Target, an archaeal nucleoside-diphosphate kinase: MEFTFVYIKPDAVSRKVAHDVLQDLLDNGIEILRIKVKKMSLEEAEKLYEMHKGKDFYEALLKYVTSDKVVLMKAYGKNIVKRVREVIGATDPSKAKEGTIRRKYGIGLKDGIIYNAIHAADSIENAEREAKIFFEY

Starting antibody Fv, numbered sequentially along each chain: VH: QVQLVQSEAEVKKPGSSVKVSCKASGGTFSIYTVSWVRQAPGQGLEWMGGIFTFLGIANYAQKFQGRVTITADKSTSTAYMELSSLRSEDTAVYYCARADYDYEDKRFIQYGYWGQGTLVTVSS VL: DIQMTQSPSSLSASVGDRVTITCRASQSNNGPLNWYQQKPGKAPKLLIYANNKLQSGVPSRFSGSGSGTDFTLTISSLQPEDFATYYCQQRFIGTRTFGQGTKVEIK

Predicted starting complex, target first:
């Protein structure tokens, strides 16, 4: 049994659809171990997206993810990293499969930022790294 | 085991407002969603709106936009629905329903809790 | 706004009968559909969520199916406690919509 890190992004929160995104996770059988709501600090955003430092969109990305409250979660279960990514769909909402969260609630790419409603860790290693930023070990 | 207890039945005059409460007991949950659903006599269920209490964000059915306000007070585990400019057709039983995060099981597994309903009668 | 239309509005059945209730959305969407049971004077009770998933504690004689615009609740062998009104509800982005209900009565 493993865990993953998931967060509902500011664009979903500001559009008042965070509840629907959370319900879709639950309806797909995703078990949530930890959950909290906060506005991400600049320091937390820098740690989360450290692999993007130096890219043209980096400062805009930090501004975006710190712009409103987010819903931070640890999800738990067998193959949960892969399962959550299947539920949320492809990074680009226009290429996400029908029925996935990003297809339903994602907006798309604008000015180098992808507004796709939700983030999930892409590997077990990243799930551990990302969760440690926001949750006690 | 979460129990939802709603405020008592009310009789109201047209043009006034009503505020119905929905208090949770039997648990200590801080993360929940609350929906409000009404049922006129002999009629079906009608969704009015809901609130994600953790964010303080409410959504409303288009029919009630501008007349309904849904709020929550986390310190008292109580949600509220206020309906203004009451008409005789607003006579109905008003239900709250919640989905809660269970901190003991560390899962979001309990939802669909319903209050007992509150009859609001609007008559001149 | 999406409308949900249930069929039939009411039906009479005997214990042991197979009962089928349909729910049709006015347009196709990918929102999950739930089924609720309501007995007189009582709050609704969730039976089926996400089209076809059985809520914990609900008997296996209840099942849901369908996608797109057409959804079905089936009771494989009706029991005395199943005489009630049944509602579908589809969740859309930011909103929810109930069907008008189907009353199941004893024959």
């Amino acid at each position: 049994m493993e865990f993953t890190f998931v967060y509902i992004k500011p664009d979903a929160v500001s559009r008042k659809v965070a509840h629907d995104v959370l319900q879709d996770l639950l309806d797909n059988g995703i078990e949530i171990l930890r959950i909290k709501v906060k506005k991400m600090s600049l320091e937390e955003a820098e740690k989360l997206y450290e692999m993007h430092k130096g890219k043209d969109f980096y400062e805009a990305l930090l501004k975006y993810v710190t712009s409103d409250k987010v819903v931070l979660m640890k999800a738990y279960g067998k193959n949960i990293v892969k399962r959550v990514r299947e539920v949320i769909g492809a990074t680009d909402p226009s290429k996400a499969k029908e029925g996935t969260i990003r297809r339903k609630y994602g907006i798309g790419l604008k000015d180098g930022i992808i507004y796709n409603a939700i983030h999930a860790a892409d590997s077990i290693e990243n799930a551990e790294r990302e969760a440690k930023i926001f949750f006690e070990y | 085991q979460v129990q939802l207890v709603q405020s008592e039945a009310e009789v109201k005059k047209p043009g006034s407002s009503v505020k119905v409460s929905c208090k949770a007991s039997g648990g200590t949950f801080s993360i929940y969603t609350v929906s409000w659903v009404r049922q006129a006599p002999g009629q079906g269920l009608e969704w009015m709106g809901g609130i994600f209490t953790f964010l303080g964000i409410a959504n409303y059915a288009q029919k009630f936009q501008g007349r309904v306000t849904i709020t929550a007070d986390k310190s008292t585990s109580t949600a509220y629905m206020e309906l203004s400019s009451l008409r005789s057709e607003d006579t109905a039983v008003y239900y709250c329903a919640r989905a809660d995060y269970d901190y003991e099981d560390k899962r979001f597994i309990q939802y669909g809790y319903w209050g007992q309903g509150t009859l609001v009668t609007v008559s001149s | 706004d999406i409308q949900m239309t249930q069929s039939p509005s009411s039906l009479s059945a005997s214990v042991g009968d197979r009962v089928t209730i349909t729910c049709r959305a006015s347009q196709s969407n990918n929102g999950p559909l739930n089924w609720y049971q309501q007995k007189p004077g009582k709050a609704p009770k969730l039976l089926i969520y996400a089209n076809n998933k059985l809520q914990s504690g609900v008997p296996s004689r209840f099942s849901g199916s369908g996608s797109g615009t057409d959804f079905t609740l089936t009771i494989s062998s009706l029991q005395p406690e199943d005489f009630a009104t049944y509602y579908c509800q589809q969740r859309f982005i930011g909103t929810r919509t109930f069907g008008q209900g189907t009353k199941v009565e004893i024959k």

All structures and outcomes here were computed, and no affinity was measured.

## Variant 1: VH F108G, VL G31Y

VH Phe108 packed against target Leu26, while VL Gly31 grazed target Lys104. Following these mutations, predicted binding was reduced, and the parent sequence stayed. No reliable pose emerged, so the lost ring and the added bulk both remained suspects.

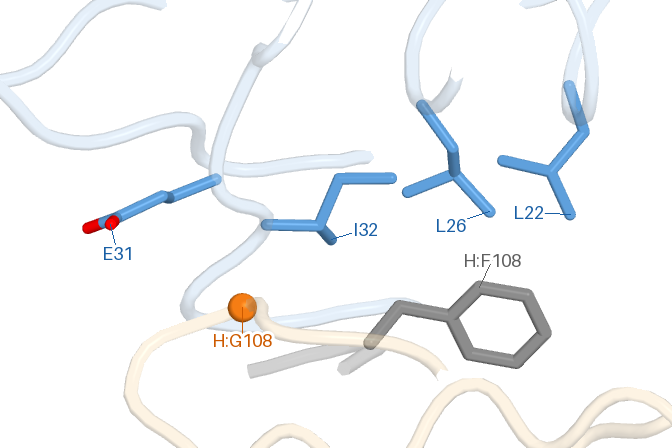
VH F108G near target Leu26 and Ile32, with the old side chain gray, the new one orange and target residues blue. In every panel, a dashed line is a polar contact in that particular model; the discussion ignores those that don't recur across predictions.

## Variant 2: VH F54L

VH Phe54 lay against target Lys36 and Val37. It would seem that F54L left predicted affinity much higher, and this became the parent sequence. The leucine packed on target Ile35 and Val37, and VL Ile93 picked up target Val17. A smaller, branched side chain probably fitted this hydrophobic strand better than a flat ring.

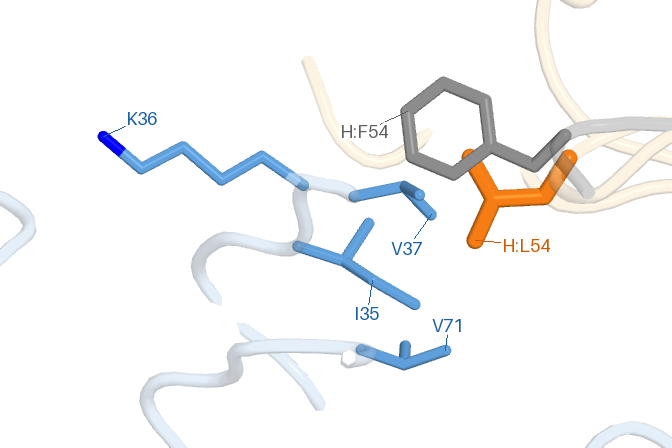
VH F54L beside target Ile35, Lys36 and Val37.

## Variant 3: VH F52Q

VH Phe52 covered target Ala18, His19 and Leu22. F52Q was worth a look because it impaired modelled binding; it was dropped. Glutamine kept only the His19 contact, suggesting that a polar amide was a poor cover for this largely nonpolar patch.

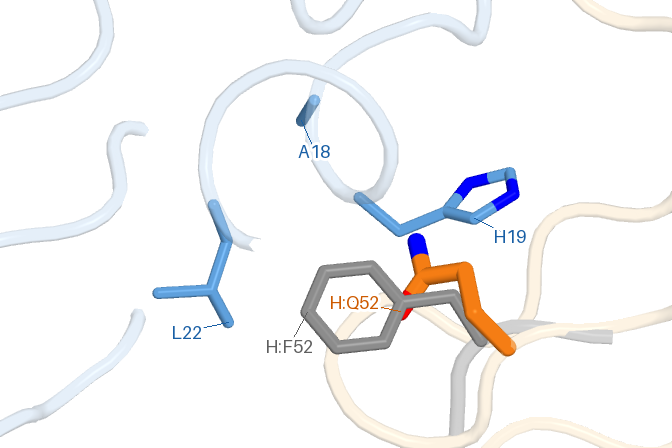
VH F52Q with target Ala18, His19 and Leu22.

## Variant 4: VH L55S, VH Y103L, VL N30R

VH Leu55 touched target Val13, Val37, Lys69 and Val71, and VH Tyr103 touched target Ile35. VL Asn30 hydrogen-bonded to target Glu98 and Lys104. The predicted effect on binding was strongly unfavorable, so the parent sequence stood.

Serine gave up the valine cluster, leucine moved to target Leu26 and Ile32, and arginine bonded to the backbone of target Arg103, close to its positive charge. Lost packing and repulsion were both plausible causes.

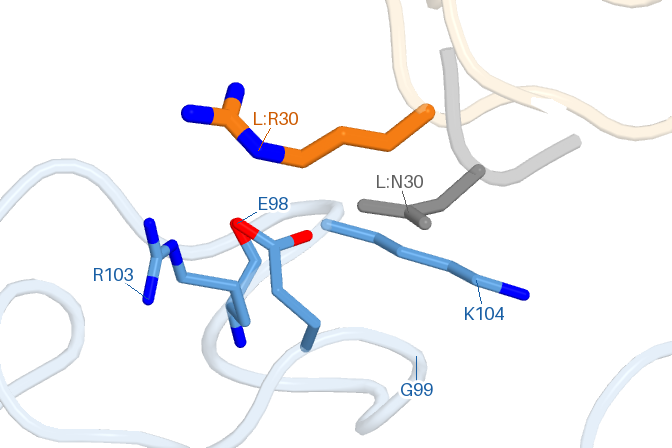
VL N30R near target Glu98, Arg103 and Lys104.

## Variant 5: VH K106G, VL G31N

VH Lys106 rested on target Leu33, and VL Gly31 had no steady partner. Following the pair, predicted binding was enhanced, and both were carried forward.

The new glycine made no steady contact, but the asparagine hydrogen-bonded to target Lys104 and Tyr105. VH Tyr101 also traded its bond to target Ile32 for bonds to His19 and Gln23. The new polar contacts may have helped, though neither mutation was tested alone.

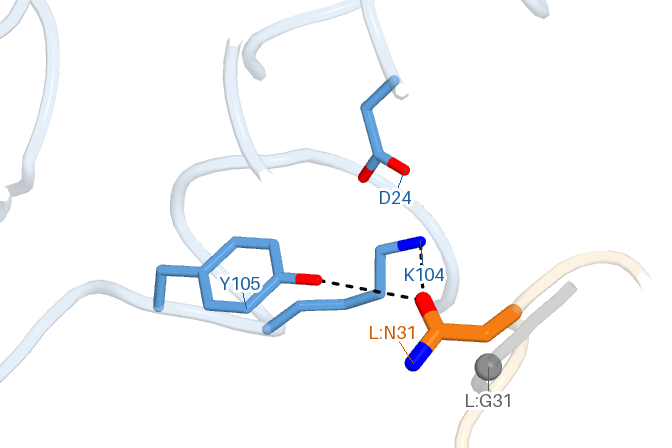
VL G31N with target Asp24, Lys104 and Tyr105.

## Variant 6: VH I57L, VH A58T

VH Ile57 packed on target Lys16, which VH Ala58 only brushed. These mutations appeared to leave computed affinity lower and were not kept. Leucine still met Lys16, and threonine added a hydrogen bond to it through its backbone, so the contacts did not explain the decline.

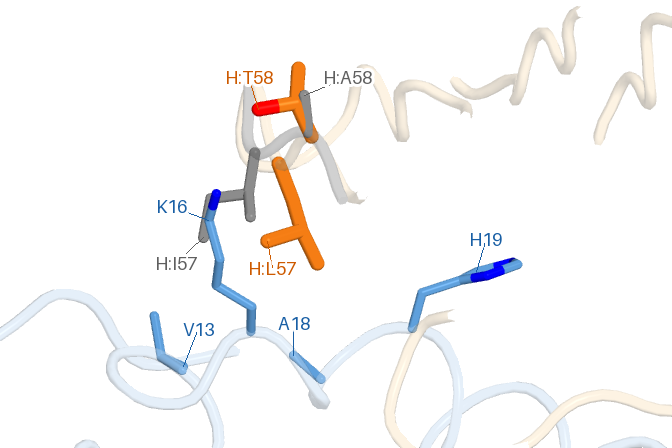
VH I57L and A58T near target Lys16, Ala18 and His19.

## Variant 7: VH L54K, VL N31Y, VL R91H

VH Leu54 packed on target Ile35 and Val37, and VL Asn31 bonded to target Lys104 and Tyr105. VL Arg91 formed salt bridges with target Asp24 and Asp27. Together the mutations severely impaired predicted binding and were discarded.

No dependable pose was found. Each change could have hurt: lysine brought charge to a hydrophobic site, tyrosine replaced a compact amide, and mostly neutral histidine was a weak partner for aspartates.

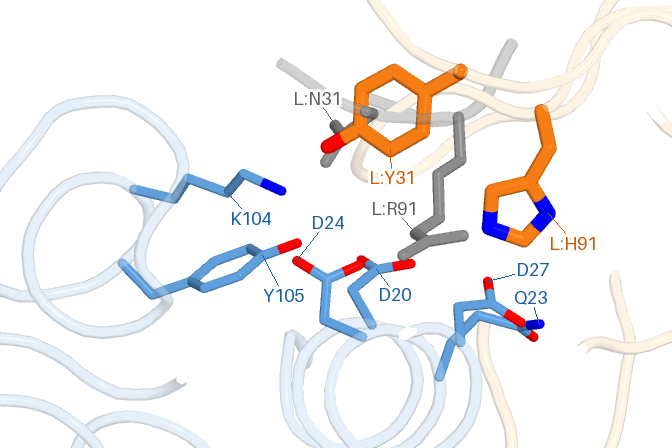
VL R91H and N31Y with target Asp24, Asp27, Lys104 and Tyr105.

## Variant 8: VH L55I, VL R91K

VH Leu55 still sat on the target's valine cluster, and VL Arg91 on its two aspartates. The modelled effect on binding was very unfavorable, leaving the parent sequence unchanged.

The pose shifted: isoleucine took target Ile35 and Val37, and VH Leu54 lost both. Lysine retained the salt bridges, so lost charge pairing was not an evident cause.

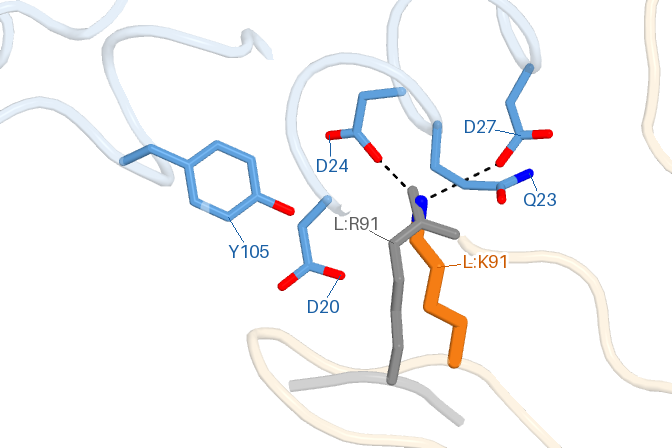
VL R91K facing target Gln23, Asp24 and Asp27.

## Variant 9: VH T33I, VH F52M, VH Y101L

VH Thr33, Phe52 and Tyr101 all met target His19. The phenylalanine also touched target Leu22, and the tyrosine bonded to target Gln23. Following these mutations, predicted binding was greatly reduced, and none was kept.

Isoleucine and methionine held on to His19, but methionine swapped target Leu22 for Val71. Leucine could not make the tyrosine's hydrogen bonds, and VH Phe108 lost target Leu26. Removing both rings may have loosened the fit along this helix.

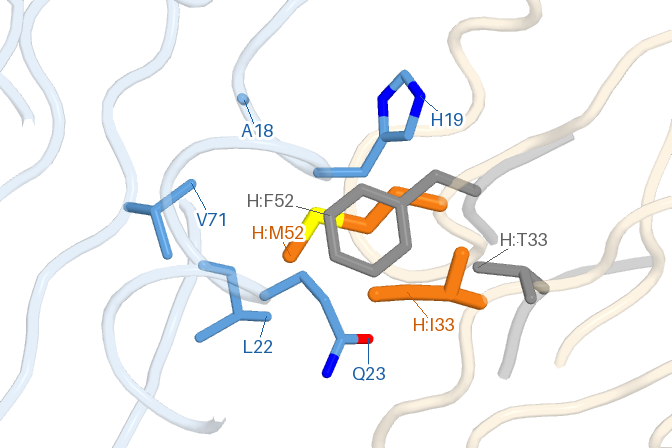
VH F52M and T33I near target His19, Leu22 and Val71.

## Variant 10: VH L55I, VH I57L, VH A58T

VH Leu55 lay on the target's valine cluster, with VH Ile57 against target Lys16 and VH Ala58 barely reaching it. This combination seemed to leave predicted affinity higher, and it became the parent sequence.

The pose shifted. Isoleucine packed on target Ile35 and Val37, and leucine moved to target Ala18 and His19. VH Phe52 gained target Gln23 and Leu26, while VH Asn59 bonded to target His19. Only L55I separated this from variant 6, yet it had also appeared in variant 8, so its benefit apparently depended on the accompanying residues.

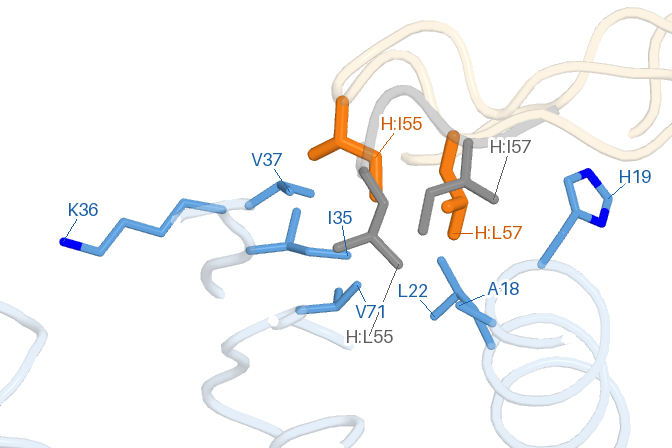
VH L55I and I57L near target Ala18, His19, Ile35 and Val37, with the old binder laid onto the new pose.

## Variant 11: VH L54W, VL F92M, VL I93S

VH Leu54 touched target Ile35, VL Ile93 packed on target Lys104 and Tyr105, and VL Phe92 had no steady contact. The trio sharply impaired modelled binding and was dropped.

Tryptophan still reached Ile35 and methionine found no partner, while serine only skimmed Tyr105. VL Pro32 also lost target Asp27. Reduced light-chain packing was a likely contributor, though the tryptophan's bulk could have mattered too.

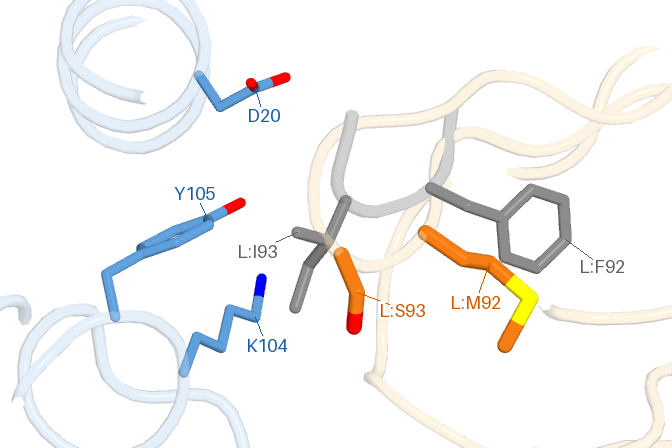
VL I93S and F92M near target Lys104 and Tyr105.

## Variant 12: VH I31R, VH Q110E

VH Ile31 packed on target Ile32, and VH Gln110 lightly touched target Gln23 and Asp27. The predicted effect on binding was strongly unfavorable, so the parent sequence remained.

Arginine hardly reached Ile32, and VH Tyr101 lost target Gly29 and Glu31. Giving up hydrophobic packing and adding an acid near Asp27 could each have contributed.

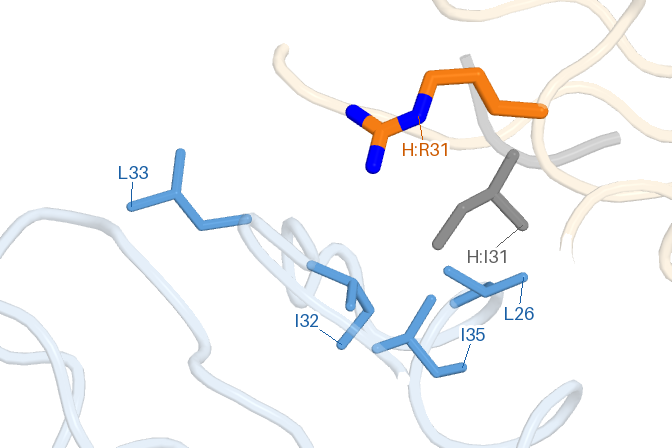
VH I31R near target Leu26, Ile32 and Ile35.

## Variant 13: VH F29Y, VH I31R, VH Q110E

VH Phe29 had no steady target contact; VH Ile31 met target Ile32, and VH Gln110 brushed target Gln23 and Asp27. Following these mutations, computed binding was much reduced, and they were discarded.

The added tyrosine found no partner. Arginine bonded to the Ile32 backbone and glutamate to Gln23, but VH Tyr101 again left target Gly29 and Glu31. The new bonds apparently did not compensate.

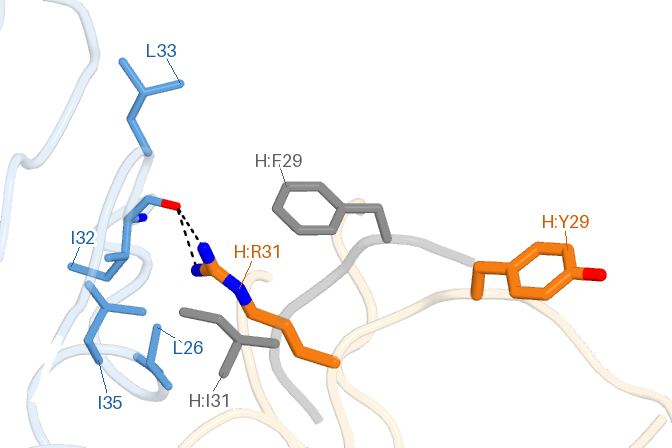
VH I31R and F29Y with target Ile32, Leu33 and Ile35.

## Variant 14: VH I31R, VL N30S

VH Ile31 rested on target Ile32, while VL Asn30 no longer had a steady partner. The pair appeared to leave predicted affinity far lower and was not kept.

Arginine bonded to the Ile32 backbone, serine grazed target Gly99 and Lys104, and VH Tyr101 lost its bond to target Gly29. With VH Gln110 intact this time, suspicion fell on I31R.

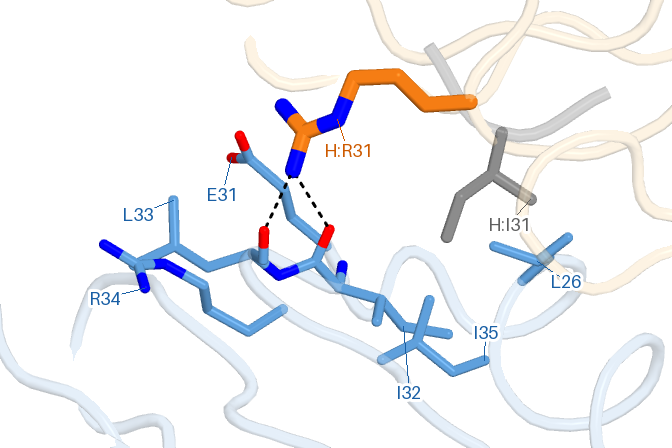
VH I31R beside target Glu31, Ile32 and Leu33.

## Variant 15: VH I51Y, VH Y101R, VL F92L

VH Tyr101 lay along target Gly29, Ile30 and Glu31, bonding to the Gly29 backbone. VH Ile51 barely reached target His19, and VL Phe92 had no steady contact. These mutations badly impaired modelled binding, and the parent sequence stood.

No trustworthy pose resulted. Losing the tyrosine's ring was an obvious candidate, but the other mutations could have disturbed the binder's loops.

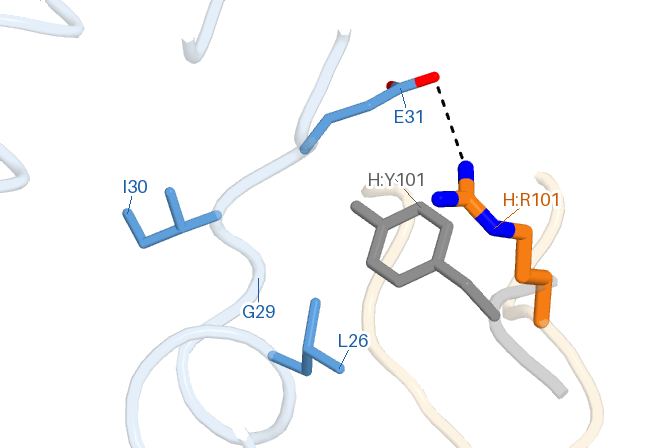
VH Y101R with target Gly29, Ile30 and Glu31.

## Variant 16: VH I31R, VH Q110E, VL N30S

Of the old residues, only VH Ile31 had a firm contact, with target Ile32. The predicted effect on binding was very unfavorable, and nothing was carried forward.

Arginine bonded to the backbone of target Ile32 and Leu33, and glutamate packed on target Gln23, yet VH Tyr101 again lost target Gly29. That loss accompanied every I31R variant, suggesting that arginine unsettled the neighboring loop, although it was never tested alone.

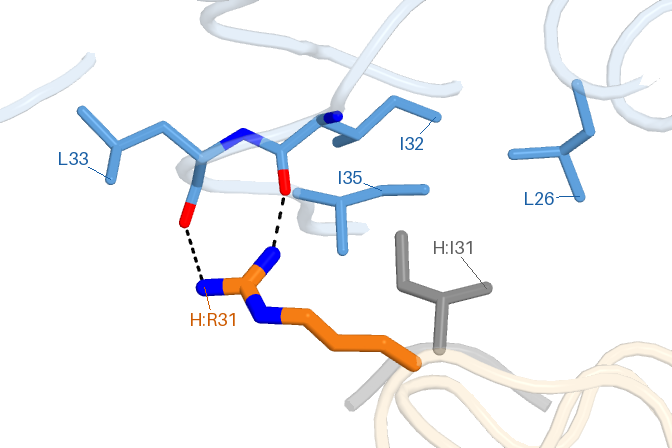
VH I31R near target Ile32, Leu33 and Ile35.

## Variant 17: VH L57I

VH Leu57 packed on target Ala18 and His19. Following L57I, predicted binding was greatly reduced, and the parent sequence was retained.

The pose shifted and the isoleucine returned to target Lys16. VH Phe52 lost target Gln23 and Leu26, and VH Ile55 lost target Ile35. Leucine's shape probably supported the newer pose when paired with VH Ile55. That pairing was also missing in variant 8, so R91K need not have caused that decline.

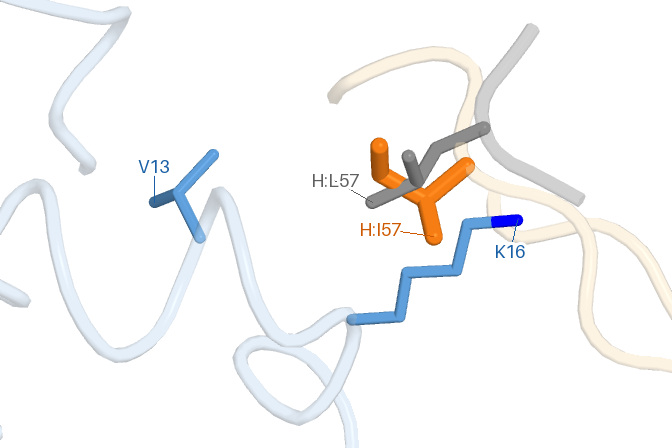
VH L57I near target Val13 and Lys16, with the old binder laid onto the new pose.

## What the predictions favored

The best design was variant 10, carrying VH F54L, L55I, I57L, A58T and K106G with VL G31N. Its modelled interface was confident, and its predicted binding was far better than the starting antibody's.

Final sequence: VH: QVQLVQSEAEVKKPGSSVKVSCKASGGTFSIYTVSWVRQAPGQGLEWMGGIFTLIGLTNYAQKFQGRVTITADKSTSTAYMELSSLRSEDTAVYYCARADYDYEDGRFIQYGYWGQGTLVTVSS VL: DIQMTQSPSSLSASVGDRVTITCRASQSNNNPLNWYQQKPGKAPKLLIYANNKLQSGVPSRFSGSGSGTDFTLTISSLQPEDFATYYCQQRFIGTRTFGQGTKVEIK

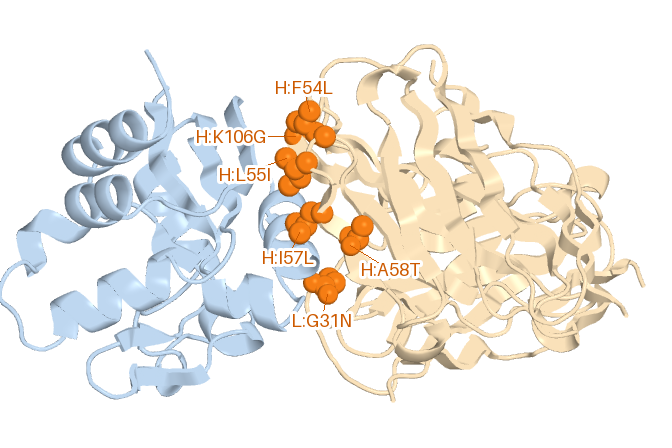
The final complex, with the target pale blue, the binder pale orange and side chains that differ from the start as orange spheres.

The predictions favored branched aliphatic side chains against the target's Ile35 and Val37, supplied by VH Leu54 and Ile55, together with VH Leu57 on target Ala18 and His19. The best design kept aromatic rings at VH Phe52 and Phe108 on the target helix around Gln23 and Leu26, and at VH Tyr101 on the adjoining loop. VH Ile31 covered target Ile32.

On the light chain, positive charge at VL Arg91 and Arg96 matched target Asp20, Asp24 and Asp27, while VL Ile93 packed on target Lys104 and Tyr105. The hydrogen bonds of VL Asn31 were not steady in the final pose.

The clearest things to avoid were glutamine at VH 52 and splitting the VH Ile55/Leu57 pair. Combined mutations also argued, less firmly, against arginine at VH 31, replacing VH Tyr101, tyrosine at VL 31, and small polar residues at VH 55 or VL 93. Extra hydrogen bonds did not rescue predicted binding when the surrounding packing was lost.